Student: The target is peptidase M23 from Actinomycetes, possibly a single domain of it: MPRADQVLTAQEGIKLANACTTKKSDPSWHWMGNYGSVYDVVNVANSRGVGVGGLVTIPNASGGGLIPTFMYY

The starting nanobody, numbered sequentially along its chain, is: EVQLLESGGGEVQPGGSLRLSCAASGFTFSKSLMSWYRQAPGKQREWVSTIANNGVAVYAESVKGRFTISRDNAKNTLYLQMSSLRAEDTAVYYCAKLAGGVKSLDDLQDNVDYWGQGTLVTVKP

Modelled complex:
Amino acid sequence: MPRADQVLTAQEGIKLANACTTKKSDPSWHWMGNYGSVYDVVNVANSRGVGVGGLVTIPNASGGGLIPTFMYY
Amino acid sequence: EVQLLESGGGEVQPGGSLRLSCAASGFTFSKSLMSWYRQAPGKQREWVSTIANNGVAVYAESVKGRFTISRDNAKNTLYLQMSSLRAEDTAVYYCAKLAGGVKSLDDLQDNVDYWGQGTLVTVKP
Repeated sequence: MPRADQVLTAQEGIKLANACTTKKSDPSWHWMGNYGSVYDVVNVANSRGVGVGGLVTIPNASGGGLIPTFMYY
Repeated sequence: EVQLLESGGGEVQPGGSLRLSCAASGFTFSKSLMSWYRQAPGKQREWVSTIANNGVAVYAESVKGRFTISRDNAKNTLYLQMSSLRAEDTAVYYCAKLAGGVKSLDDLQDNVDYWGQGTLVTVKP
């Protein structure tokens, strides 16, 4: 699980999402780290099949343009 | 009907501690993503902390190390333990249920579904 201040690349986020053993029948919100662009967030979400309904970001939290991200899977 | 009812606010001296509670009803709390926000007089509402349904938490830099968000899914209750309080922490504190999802990726912003009524925390000078 990433640290609260950790910045991930899309590829690191994809590895994180694909390593999770959570069953589809028992999904939960996962802390996915901070990303430098919306495109990185999208790539991670798509890698696990997370639609916009399972995506929450807090764009103003860091003040530096980073995107803190939770995903439901 | 979703309800979020905050309590535990009050007046405290600098360096003091308070514990806020938020009683939730009308939704499946144990599957929710929950947050605290605050609004100081004359300022925009600002994010404080978010906690996932499994207890993983993130914090705004201004409160990191001083505030602890927690939840009790059996009691449908969200908590904020505040310590080392400072004058700048004076604000109305709001419990918030986040909605999963943005409407489009162009709208990556806070998706608060429901707000509580707020509880006032005053740190005396």

Tutor: Every structure and binding change here is a computed prediction, and none is a measurement.

Student: The first round pairs A52Y in CDR2 with L105Q in CDR3. I need a binder at least as good as the start. Does this variant clear that bar?

Tutor: No, it is predicted to fall short. In the starting binder, A52 rests against target F70 and L105 against target V42, on a helix. Tyrosine adds bulk and glutamine adds polarity at these hydrophobic contacts, but the variant cannot be placed reliably, and neither mutation can be singled out. The start remains the running best.

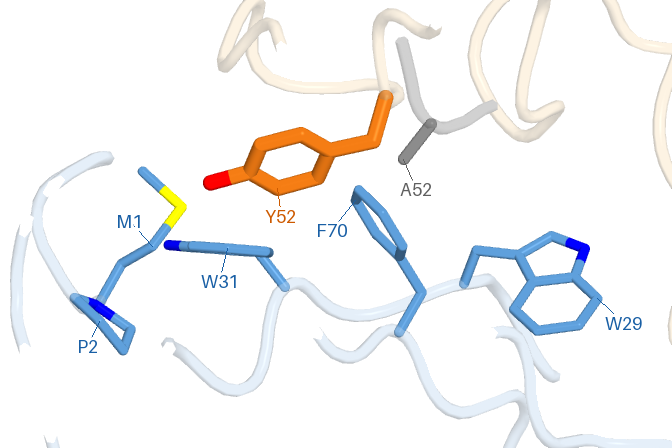
A52Y near target W29, W31 and F70, with the old side chain gray, the new one orange and target residues blue. The close-ups each come from a single predicted structure, whose polar contacts are dashed; the discussion ignores those that don't recur across predictions.

Student: True or false: relative to the running best, L33W with L98V would favor binding.

Tutor: False; the pair is expected to disfavor it strongly. L33 in CDR1 nestles against target W29, V56 and F70, while L98 in CDR3 only grazes target V56. Tryptophan may be too large for that patch, though with paired mutations and no trustworthy structure, that is a guess.

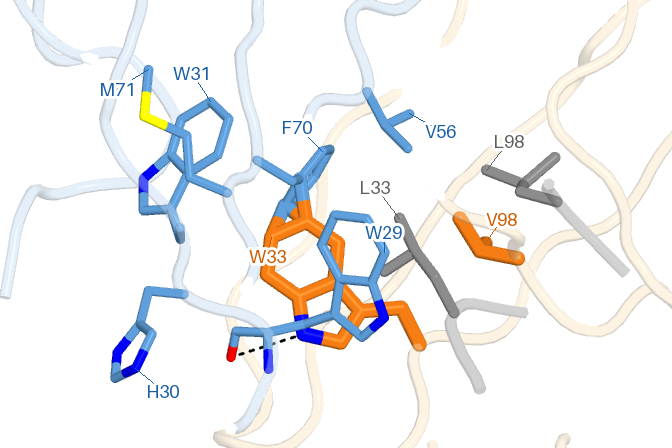
L33W and L98V, with target W29, V56 and F70.

Student: Does V56F bring about stronger binding than that of the running best?

Tutor: Yes, stronger binding is predicted. This CDR2 valine touches target M1 and W31. Phenylalanine keeps both and also reaches target A4, so its broad ring probably covers more nonpolar surface. V56F is carried forward.

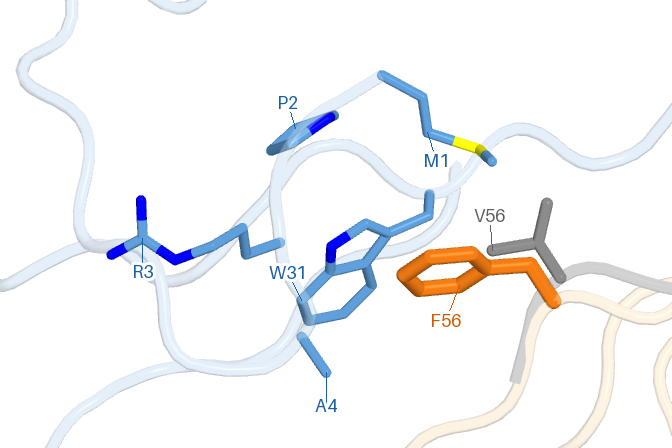
V56F beside target M1, A4 and W31.

Student: Is the S32Y variant at least as good as this new running best?

Tutor: No, its predicted binding falls short. S32 in CDR1 brushes target W29, whereas tyrosine finds no lasting partner. Binder N53 loses its contact with target S28 and its hydrogen bond to the backbone of target W29. Binder G101 also loses a backbone bond to target V52, although binder V102 gains one to target L55. The ring seems to unsettle neighboring loops.

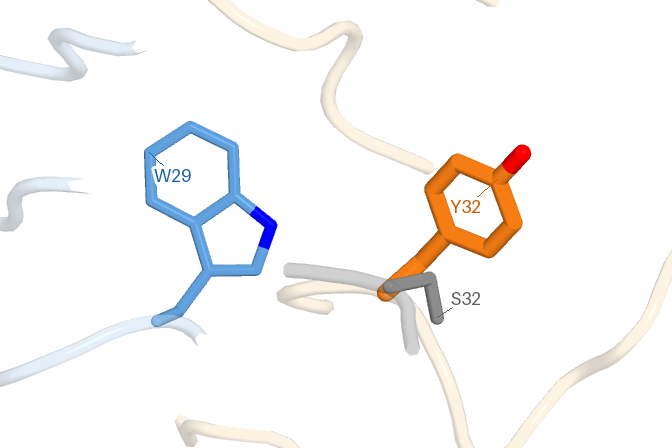
S32Y next to target W29.

Student: True or false: G100L with G101E, both in CDR3, would favor binding.

Tutor: False; they are predicted to disfavor it. G100 lies lightly against target W29, V52, G53, L55 and V56, and leucine skims only V52 and G53. Glutamate loses the backbone hydrogen bond that G101 makes with target V52. Binder N111 gains a bond to the backbone of target T57, but binder L108 leaves target V38. Either mutation could be shifting the loop.

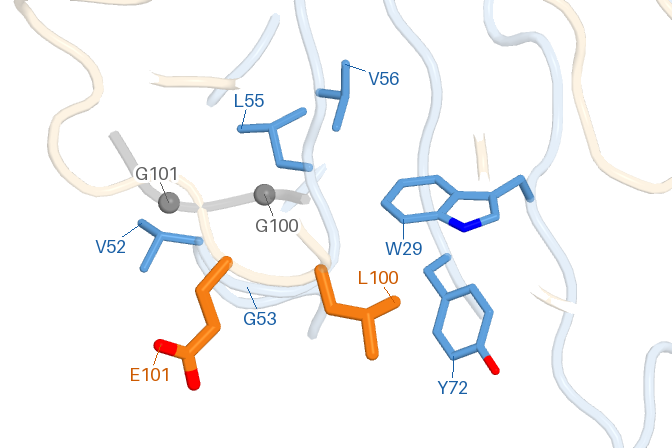
G100L and G101E, with target W29, V52, G53 and L55.

Student: Does G100V alone strengthen binding?

Tutor: No, modelled binding weakens sharply. Valine presses on target W29 and G53, which glycine only brushes, and binder N53 loses touch with target S28. I infer that this spot has little room for a side chain, or needs a backbone shape that glycine adopts easily.

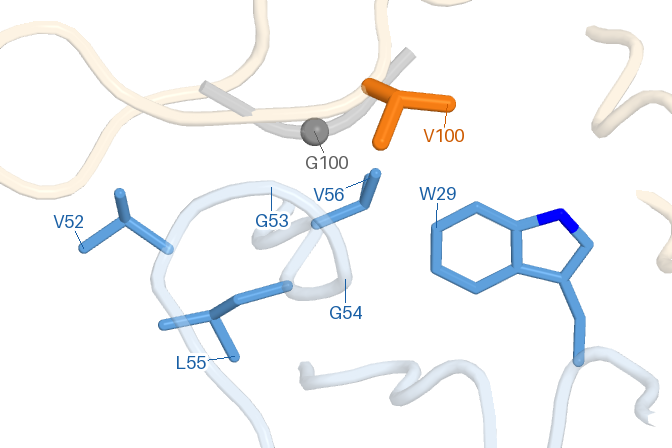
G100V among target W29, G53 and L55.

Student: With the running best as my bar, does V58I clear it?

Tutor: Yes, and it surpasses it in the predictions. Both side chains at this CDR2 position contact target A4, W31 and F70. Isoleucine's extra carbon plausibly fills the same hydrophobic space more snugly, even though binder N53 loses its contact with target S28. V58I joins V56F in the running best.

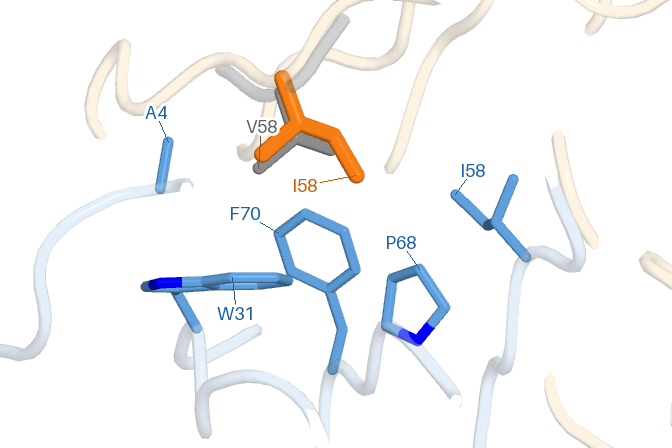
V58I facing target A4, W31 and F70.

Student: True or false: relative to that design, L105I would favor binding.

Tutor: False; computed binding is essentially unaffected. Leucine lies against target V38 and V42 on the helix, and isoleucine retains only V38. This position appears to tolerate a differently shaped hydrophobic side chain. The running best keeps L105.

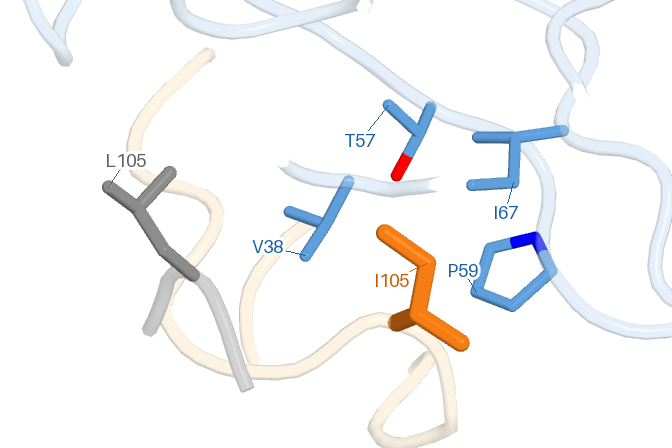
L105I near target V38, T57 and P59, with the old binder laid onto the new pose.

Student: Does L98I bring about stronger binding?

Tutor: No, predicted binding weakens. Leucine only grazes target V56 and I58. Isoleucine settles more firmly on target V56, and binder L108 gains contact with target T57, so the contacts do not explain the decline.

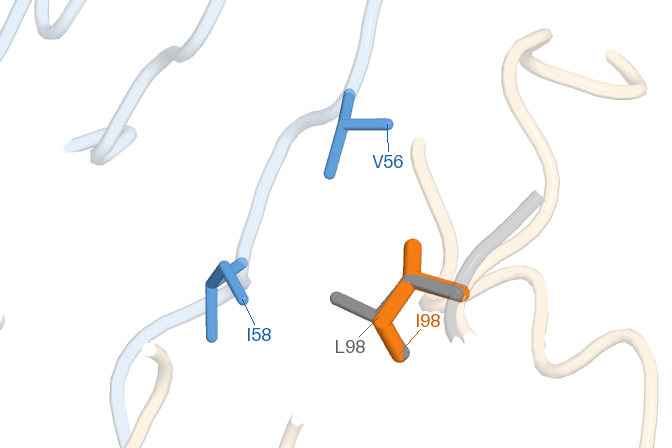
L98I beside target V56 and I58.

Student: The next round makes I58W in the binder. Does it measure up to the running best?

Tutor: No, it is predicted to fall far short. Tryptophan keeps target A4, W31 and F70 and adds M1. Binder D110 also gains hydrogen bonds to target N60, and binder L98 closes on target V56. However, binder A52 comes away from target F70, and binder F56 from target A4. Since isoleucine improves on valine here, the space seems to accept modest growth, while a double ring displaces its neighbors.

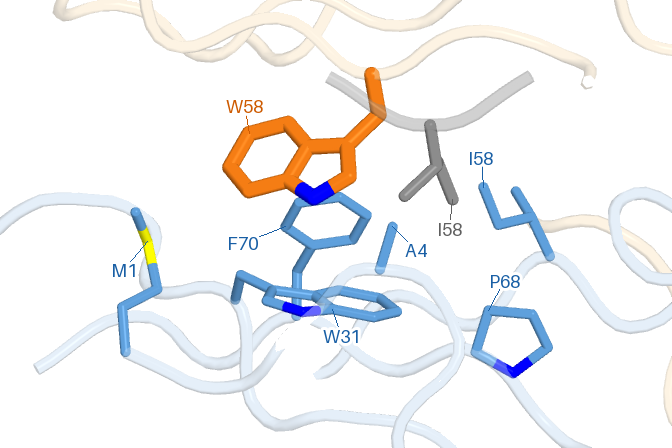
Binder I58W with target M1, A4, W31 and F70.

Student: True or false: L33N with Q109I would favor binding.

Tutor: False; a large loss of binding is predicted. L33 sits against target W29, V56 and F70, whereas Q109 in CDR3 just skims target T57 and P59. A polar asparagine would probably suit that hydrophobic cluster poorly, but no dependable structure emerges, and Q109I may share the blame.

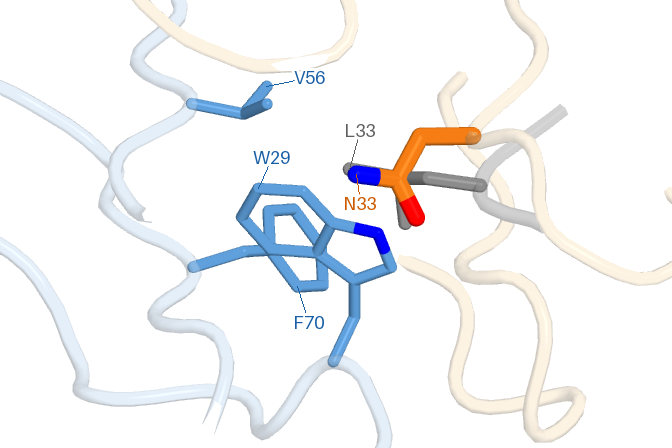
L33N at target W29, V56 and F70.

Student: Does F56N give stronger binding than the running best?

Tutor: No, binding is expected to weaken. The ring's close contacts with target M1, A4 and W31 give way to glancing ones with M1, W31 and F70. Binder A52 and N53 pick up target W29 and S28 respectively, apparently without making up the difference. Phenylalanine thus outranks both valine and asparagine, suggesting that nonpolar area matters here.

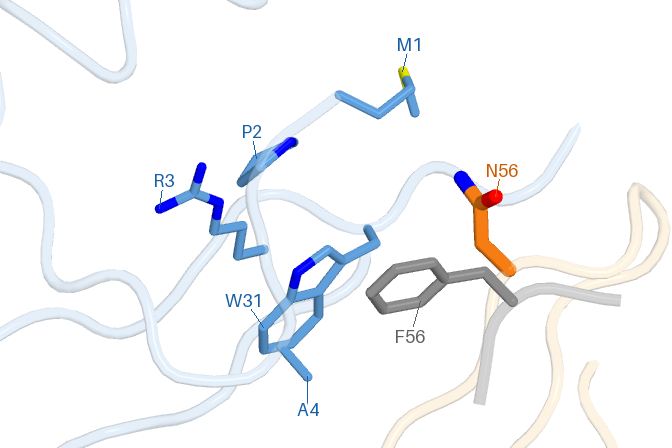
F56N beside target M1, A4 and W31.

Student: I still need something at least as good as the running best. Does L108I qualify?

Tutor: Yes, it roughly matches it in predicted binding. This CDR3 leucine touches target V38 and I67, while isoleucine holds no persistent contact, so those interactions may contribute little. With nothing gained, L108 stays.

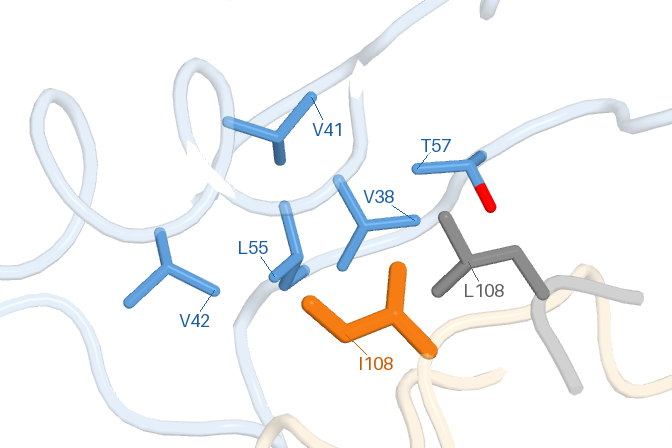
L108I near target V38, V41 and V42, with the old binder laid onto the new pose.

Student: True or false: G101F would favor binding.

Tutor: False; modelled binding stays about the same. Phenylalanine preserves glycine's backbone hydrogen bonds with target V52 and L55, and adds side-chain contacts with both and with target T57. The backbone pairing may be what counts, since the extra surface brings no clear benefit. G101 is retained.

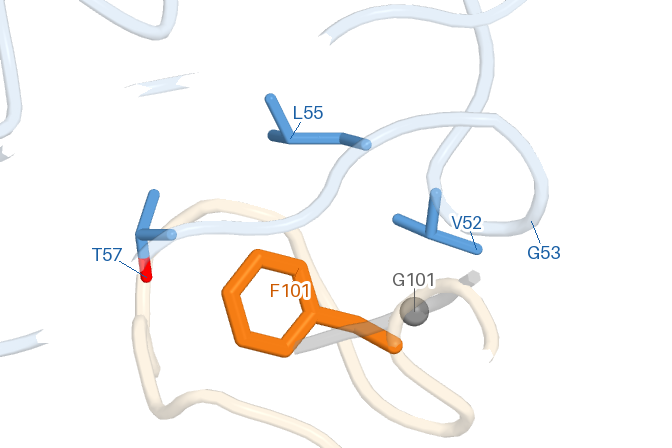
G101F with target V52, L55 and T57.

Student: Does G100P, next door, strengthen binding?

Tutor: No, computed binding weakens. Like valine, proline pushes up against target W29 and G53, where glycine sits lightly. Binder K31 also loses a salt bridge to target D26. Every variant that replaces G100 fares worse, consistent with a tight space or a demanding turn.

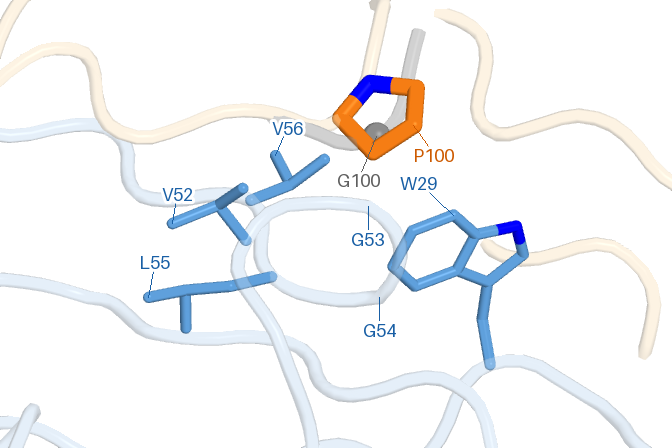
G100P among target W29, G53 and L55.

Student: Now A52Y comes on its own. Does it clear the bar set by the running best?

Tutor: No, predicted binding falls well below it. Tyrosine keeps alanine's contact with target F70, leans on target W29 and hydrogen-bonds to that residue's backbone. But binder N53 loses its own bond to that backbone, and the salt bridge from binder K31 to target D26 goes. Despite new contacts from binder N111 to target V56 and T57, the bulk seems to disrupt more than it adds.

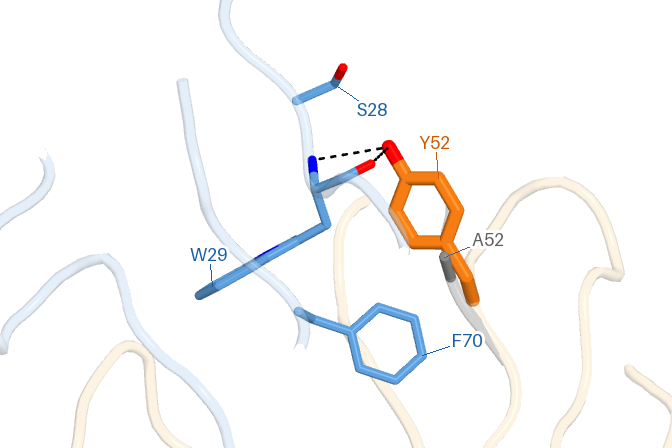
A52Y beside target S28, W29 and F70.

Student: True or false: relative to the running best, L33I with D110T would favor binding.

Tutor: True, according to the prediction. Isoleucine keeps leucine's hydrophobic partners, target W29, V56 and F70. In CDR3, aspartate only brushes target T57, I58 and P59, whereas threonine hydrogen-bonds to the backbone of T57. Binder L108 also gains target V41. The benefit could come from the new bond, the removed charge or isoleucine's shape, and this round cannot separate them. Both mutations are kept.

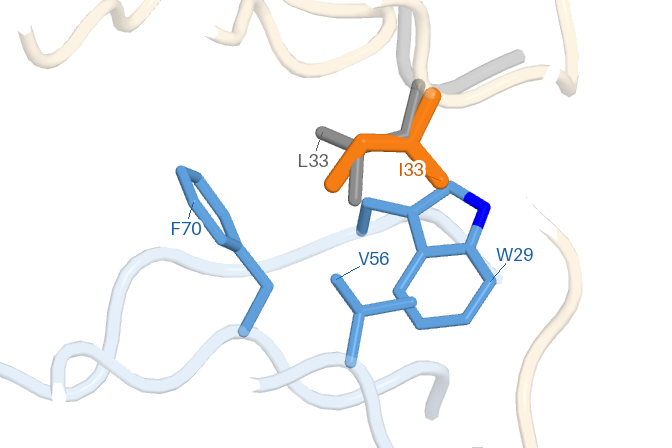
L33I against target W29, V56 and F70.

Student: Which design is best overall?

Tutor: The one carrying L33I, V56F, V58I and D110T. Its predicted binding is far better than the start's, and its interface is modelled with confidence. Its sequence is: EVQLLESGGGEVQPGGSLRLSCAASGFTFSKSIMSWYRQAPGKQREWVSTIANNGFAIYAESVKGRFTISRDNAKNTLYLQMSSLRAEDTAVYYCAKLAGGVKSLDDLQTNVDYWGQGTLVTVKP

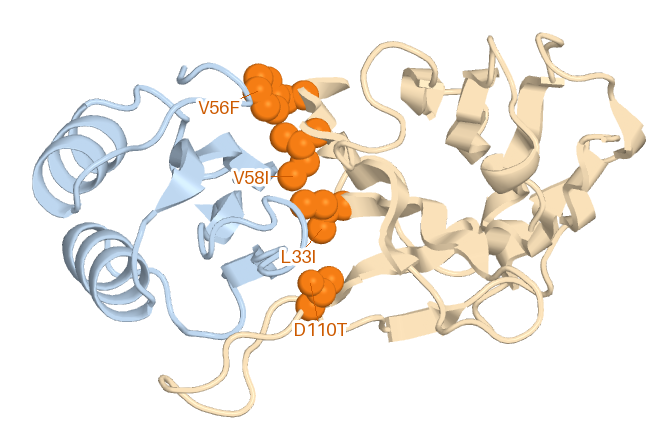
The whole final complex, with the target pale blue, the binder pale orange and side chains that differ from the start as orange spheres.

Student: So what does this target want from a binder?

Tutor: The predictions favor well-sized hydrophobic side chains over the target's strand residues W29, W31 and F70. On the binder, that means an aliphatic residue at 33, phenylalanine at 56, isoleucine at 58 and a small alanine at 52. Binder W47 covers target I58 and A61, though no round tests it.

They also favor hydrogen bonds to the target's backbone: from binder K31 and N53 to target W29, and from binder position 101, as glycine or phenylalanine, to target V52 and L55. Binder T110 adds one to target T57, with a benefit seen only alongside L33I. Near the target helix, binder positions 105 and 108 accept leucine or isoleucine.

Within the binder, the predictions argue against tyrosine at 32 or 52, asparagine at 56, tryptophan at 58, isoleucine at 98 and replacing G100. Several of those variants add contacts and still fare worse, so judge a larger side chain by what it displaces as well as what it touches.